The target is a YopX protein domain-containing protein from Oceanirhabdus, possibly a single domain of it: MRTEYWKGCFISEGLKDPTILNKYKCFKFKLTKDNLPLDDKGTVGRWHMFWIEVPYSDFEIFKDNMRYNWYGHFWKDNTIVAIFEGRKFEIDKNDRNTWKEAIEFGKSQNILEEQLDFLTE

The starting design is a minibinder of 66 residues: MRRRPTEEEFEELMEEFQSQNLEDLLSMLARGETPDFLERFDPEEIEIRITEENGGRSITLTLDDQ

A model of the two together, with the target as the first chain:
Amino acid sequence: MRTEYWKGCFISEGLKDPTILNKYKCFKFKLTKDNLPLDDKGTVGRWHMFWIEVPYSDFEIFKDNMRYNWYGHFWKDNTIVAIFEGRKFEIDKNDRNTWKEAIEFGKSQNILEEQLDFLTE
Amino acid sequence: MRRRPTEEEFEELMEEFQSQNLEDLLSMLARGETPDFLERFDPEEIEIRITEENGGRSITLTLDDQ
Repeated sequence: MRTEYWKGCFISEGLKDPTILNKYKCFKFKLTKDNLPLDDKGTVGRWHMFWIEVPYSDFEIFKDNMRYNWYGHFWKDNTIVAIFEGRKFEIDKNDRNTWKEAIEFGKSQNILEEQLDFLTE
Repeated sequence: MRRRPTEEEFEELMEEFQSQNLEDLLSMLARGETPDFLERFDPEEIEIRITEENGGRSITLTLDDQ
């Protein structure tokens, strides 16, 4: 029996308890420039971005920990799982028609559409 | 906007960075804190890459313009 690990990218500012990130293997971290949005009211700051490896069974932990106005995502092969506060969407990296519901939900969370690019590394 | 380290300061930074307990460092960063040895440089951006192979880790620290 093999544990299936997915790569993911999450921003600690977007998590209710960001220490959940420390349970997982991290392969990249980035502290951004001090010019990125922190809320929907024009506040700017820097993001603590974590690239991690997480088993599929633990995705619910991230869904339950995501803040309003933020998202993260997991990916494996061509499949992306977008994580929002209380919602997750499985999408195909190469079929933009599969992104529609995730983008609509993200916009309802006051996330700018240009930020919903679900980049994979 | 930021002070660039001298060559000697950068060598000292890399030595101190290499001595860190990675798990403790990542825990501090997840809480939104920056360790003292990095704050000295007031970097605009920080990137850490961690590569793991059988029994070993390779850790690369990059400051600014990455």

The site centres on a target strand where hydrophobic F27, F29 and L31 alternate with K28 and K30. The binder's first strand pairs with it through backbone hydrogen bonds from I46, I48 and I50, while its second helix rests against target N22, C26, F29 and F50. All structures and binding outcomes here are computed predictions, not measurements. Each step mutates the current lead, initially the starting design.

## Step 1: E45N, I48L

With E45N and I48L in the first strand, predicted affinity falls sharply. Binder E45 forms a salt bridge with target K30 and lies against T32 and K33, whereas the shorter, neutral asparagine makes no lasting contact. Leucine keeps isoleucine's backbone bond and packing with target F29, but either mutation could be responsible.

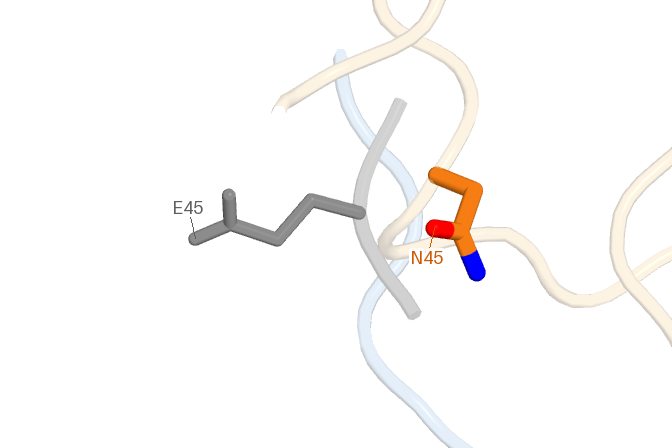
E45N, with the old side chain gray and the new orange; target residues, blue in close-ups, are too distant to appear here. The close-ups each come from a single predicted structure, whose polar contacts are dashed; the text goes by what most predictions agree on, which may be fewer bonds.

## Step 2: G32Q, P43R, E47M, I48D

The combination G32Q, P43R, E47M and I48D greatly underperforms in silico, and no reliable complex emerges. Aspartate puts a charge where binder I48 meets the ring of target F29, a plausible penalty, though the other mutations may contribute.

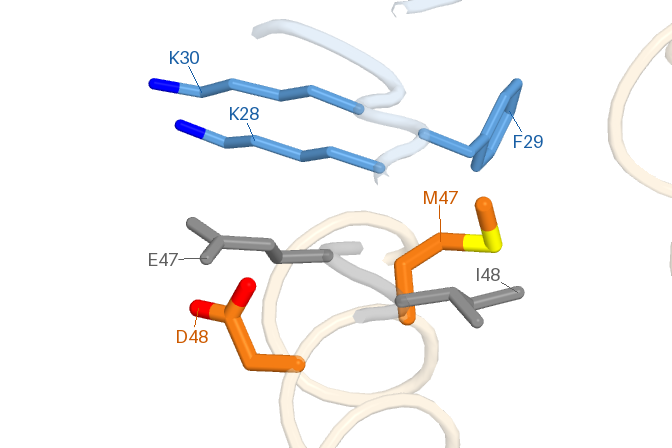
I48D and E47M, overlaid on the lead's pose beside target K28, F29 and K30.

## Step 3: G32N, E45S, I48L, E52K

Predicted affinity is much lower with G32N, E45S, I48L and E52K. Binder N32, in a loop, gains a hydrogen bond to target S12 and contact with E13 and H48. However, the salt bridges to target K30 and K25 vanish with the two glutamates, as do hydrogen bonds to N22 and R46. These losses may outweigh the gain.

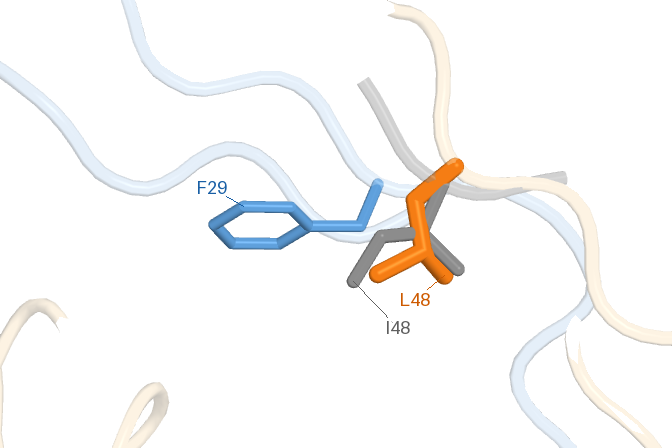
I48L beside target F29.

## Step 4: A30N, E44V

A30N and E44V lower predicted affinity steeply, leaving the binder's placement uncertain. In the lead, helical A30 sits against target F50, and the loop residue E44 makes a backbone hydrogen bond to target R46. A larger, polar asparagine may fit poorly against the aromatic ring.

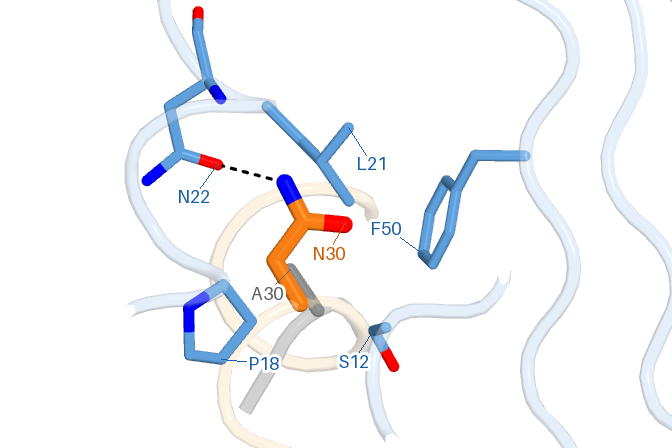
A30N among target S12, P18, L21, N22 and F50.

## Step 5: S27H, G32Q, I46M, I48L

Together, S27H, G32Q, I46M and I48L underperform badly in silico, with no dependable pose. Binder S27 and G32 only graze the target, while the isoleucines cover target L31 and F29. Replacing both removes β-branched side chains, which generally favor strands, and may loosen the pairing.

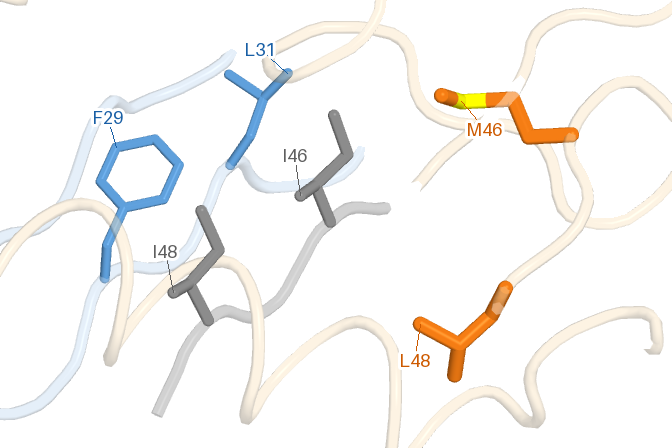
I46M and I48L, overlaid on the lead's pose beside target F29 and L31.

## Step 6: I46P, I48A, R49Q, E52D

A large fall in predicted affinity follows I46P, I48A, R49Q and E52D, and the docking is unresolved. Proline lacks the amide hydrogen used in strand pairing, here with target L31, and alanine offers target F29 little surface. Glutamine also cannot reproduce binder R49's salt bridge to target E121. Any of these could matter.

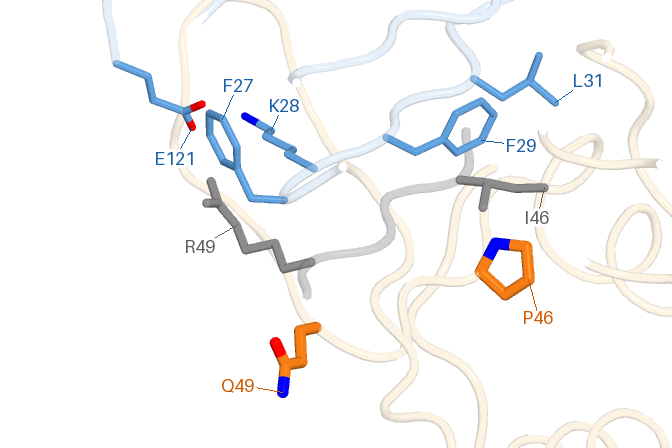
R49Q and I46P, overlaid on the lead's pose near target F27, K28, F29, L31 and E121.

## Step 7: S27A, G32R

With S27A and G32R, predicted affinity is far lower and no trustworthy pose results. The original residues merely brush target N22 and H48, respectively, so their contacts do not explain the drop.

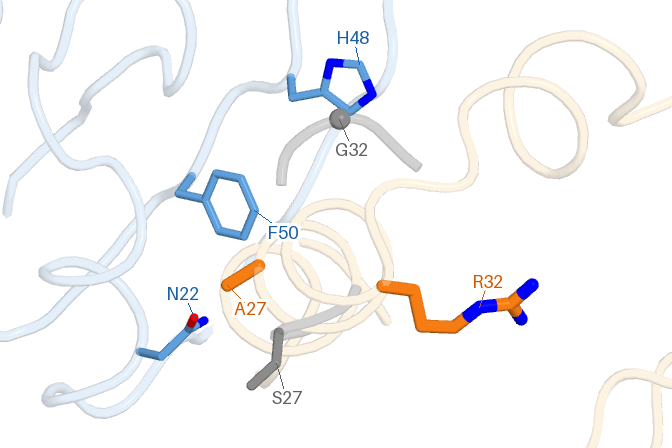
G32R and S27A, overlaid on the lead's pose near target N22, H48 and F50.

## Step 8: S27A, F41L, E44F, Q66N

The variant carrying S27A, F41L, E44F and Q66N underperforms in silico. Binder F44 retains the backbone hydrogen bond to target R46, and terminal N66 adds one to target K33. Target R46 loses its bond to binder P43 but gains a salt bridge with binder D42. These exchanges offer no clear cause.

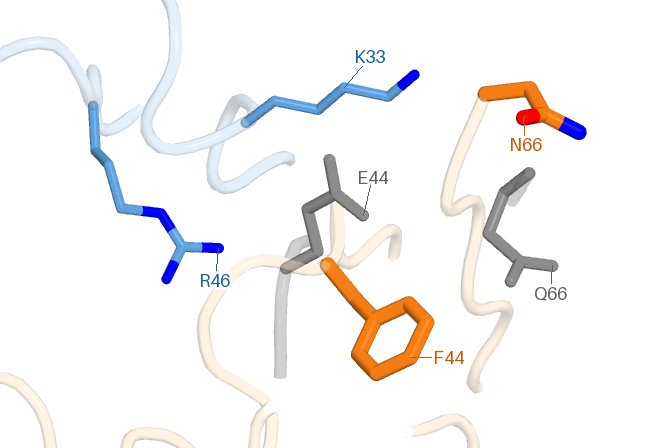
E44F and Q66N with target K33 and R46.

## Step 9: S27N, I46D

Predicted affinity falls heavily with S27N and I46D, and the binder cannot be placed with confidence. Binder I46 normally nestles against target L31. Aspartate is costly to bury and a poor strand former, making it the likelier cause.

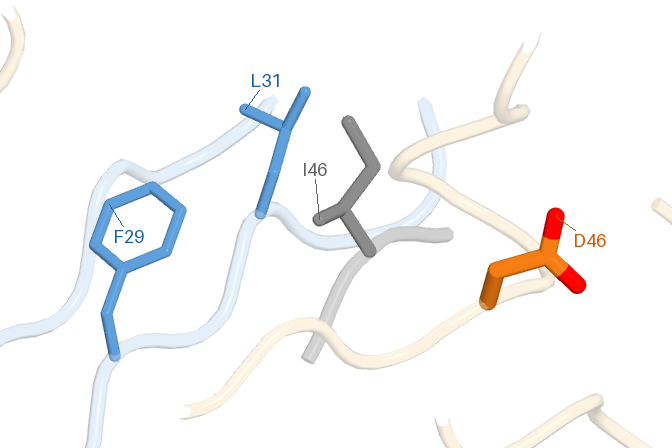
I46D, overlaid on the lead's pose beside target F29 and L31.

## Step 10: L29D, A30R, G32D, R49I

L29D, A30R, G32D and R49I underperform by a wide margin in silico, yielding no convincing complex. Charges replace the helix side chains that cover target F29 and F50, probably spoiling that hydrophobic contact. Isoleucine also removes the charge that pairs with target E121.

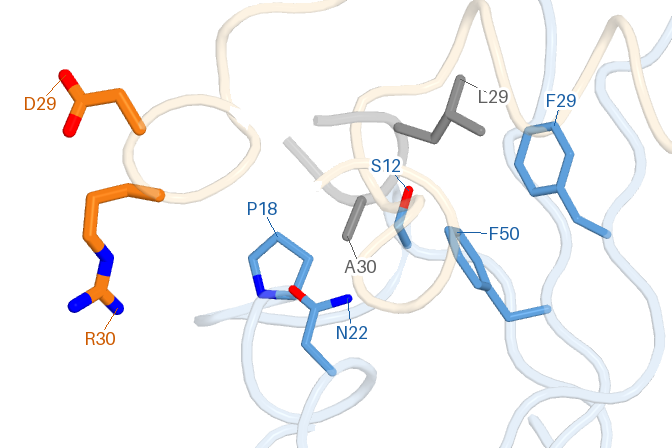
L29D and A30R, overlaid on the lead's pose near target S12, P18, N22, F29 and F50.

## Step 11: L26E, R31H, E45T, I50G

Predicted affinity is essentially unchanged by L26E, R31H, E45T and I50G, but the binder docks differently. Its residue 26 trades target N22 and C26 for a salt bridge with R46, and the other three mutated positions make no stable contact. The tie therefore says little about the original interface, and the starting design remains the current lead.

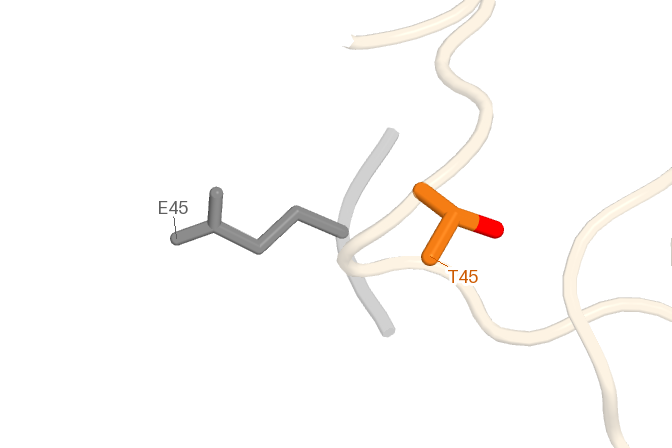
E45T, with the old binder overlaid on the new pose and no target residue near enough to draw.

## Step 12: G32R, I59P

With G32R and I59P, predicted affinity rises, and this variant becomes the current lead. Where glycine hardly reaches target H48, arginine lies against S12, E13 and H48 and hydrogen-bonds to S12, including its backbone. Binder A30 also gains a backbone bond to target S12. Position 59, in the binder's second strand, has no persistent target contact before or after. Arginine's reach seems useful, but it also appears in step 7's loss, so the accompanying mutations evidently matter.

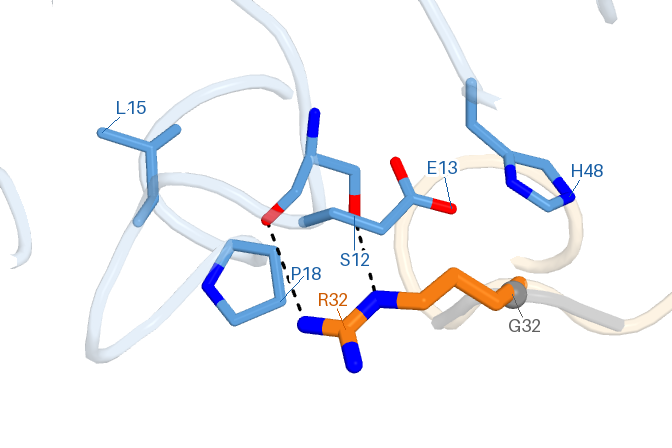
G32R among target S12, E13, L15, P18 and H48.

## Step 13: D42S, P43G, E44F, E45N

D42S, P43G, E44F and E45N outperform the current lead in silico and are all carried forward. Binder S42 makes a new backbone-to-backbone hydrogen bond with target D34, although G43 gives up proline's bond to target R46 and F44 stays peripheral. Binder E45 by now contacts only target K33; asparagine touches both K30 and K33 and bonds to the latter's backbone. The remodelled loop may explain why it engages here but not in step 1.

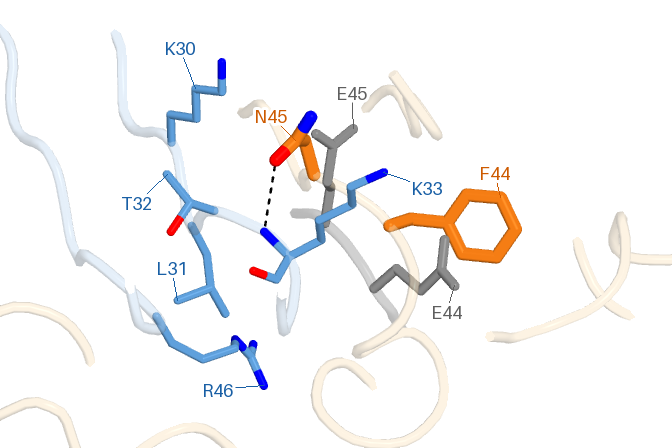
E45N and E44F with target K30, L31, T32, K33 and R46.

## Step 14: E39R, I46L

E39R and I46L leave predicted affinity about level, and neither is kept. Position 39, in the binder's third helix, exchanges a salt bridge with target R46 for a backbone hydrogen bond. Leucine preserves the pairing and packing with target L31, suggesting that a similar hydrophobic residue is tolerated.

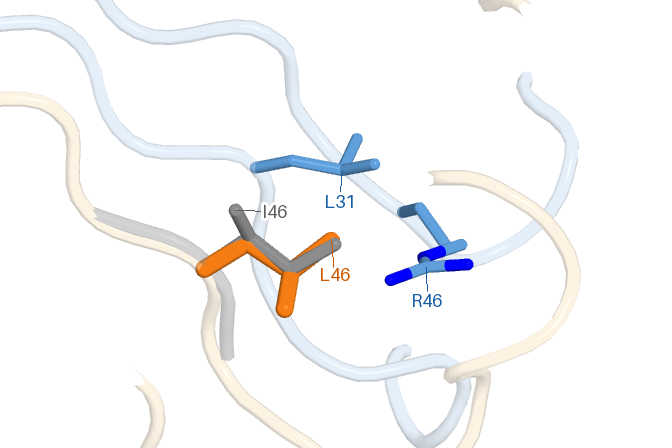
I46L with target L31 and R46.

## Step 15: R31P, E47R

After R31P and E47R, predicted affinity is far lower and the pose is unreliable. In the current lead, R31 rests on target T19 and E47 forms a salt bridge with target K28. Proline may distort the second helix, while arginine would face a like charge.

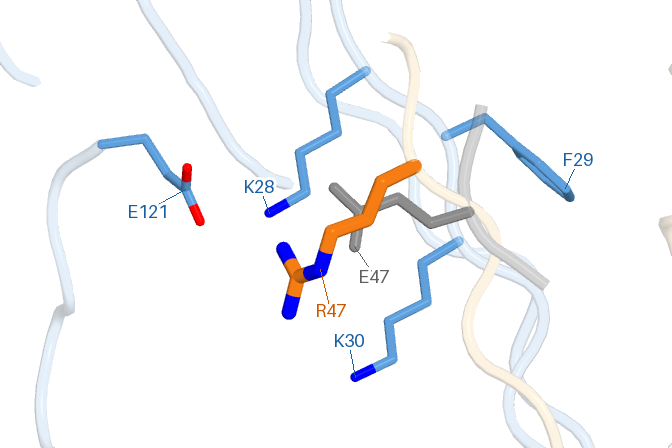
E47R, overlaid on the lead's pose near target K28, F29, K30 and E121.

## Step 16: L26P, R32N, S42E, Q66K

Predicted affinity falls sharply with L26P, R32N, S42E and Q66K. Binder residue 26 shifts from target C26 to L21, N22 and F50, while residue 66 remains marginal. Asparagine loses arginine's hold on target S12, E13 and H48, and glutamate loses serine's backbone bond to target D34. Both losses plausibly contribute.

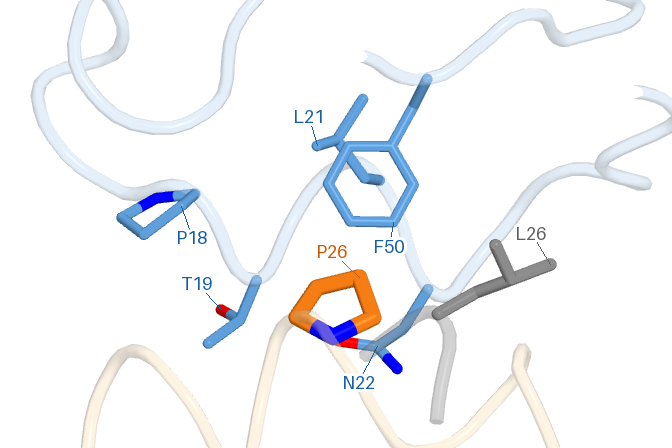
L26P, with the old binder overlaid on the new pose near target P18, T19, L21, N22 and F50.

## What the target favors

The best design is that of step 13, with much higher predicted affinity than the start. It carries G32R, D42S, P43G, E44F, E45N and I59P: MRRRPTEEEFEELMEEFQSQNLEDLLSMLARRETPDFLERFSGFNIEIRITEENGGRSPTLTLDDQ

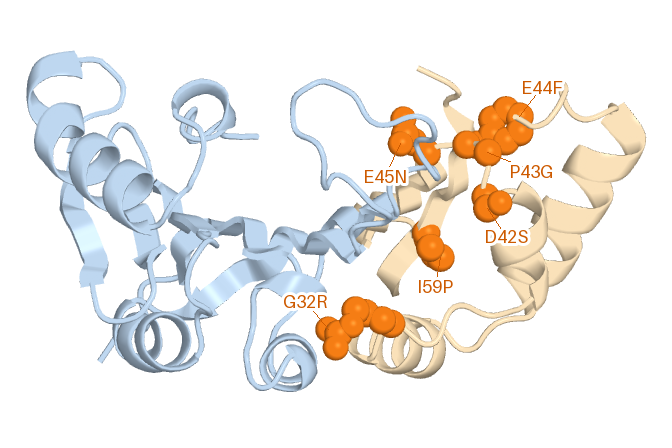
The final complex, with the target pale blue, the binder pale orange and side chains that differ from the start as orange spheres.

The predictions favor a binder strand whose hydrophobic I46, I48 and I50 pair with target L31, F29 and F27. Leucine appears acceptable at 46, whereas every variant altering 48 underperforms, always alongside other mutations. Binder E47, R49 and E52 supply complementary charges for target K28, E121 and K25. On the second helix, nonpolar L26, L29 and small A30 cover target C26, F29, L21 and F50.

Around this core, the favored design places a long hydrogen-bond donor, R32, beside target S12, with P59 away from the interface. Small residues at binder 42 and 43 and a neutral amide at 45 accompany bonds to the backbone of target D34 and K33. These features arrive in groups, so none earns sole credit.

The predictions argue against charges at binder 29, 30, 46 and 48, a positive residue at 47, and proline in the contacting helix or paired strand.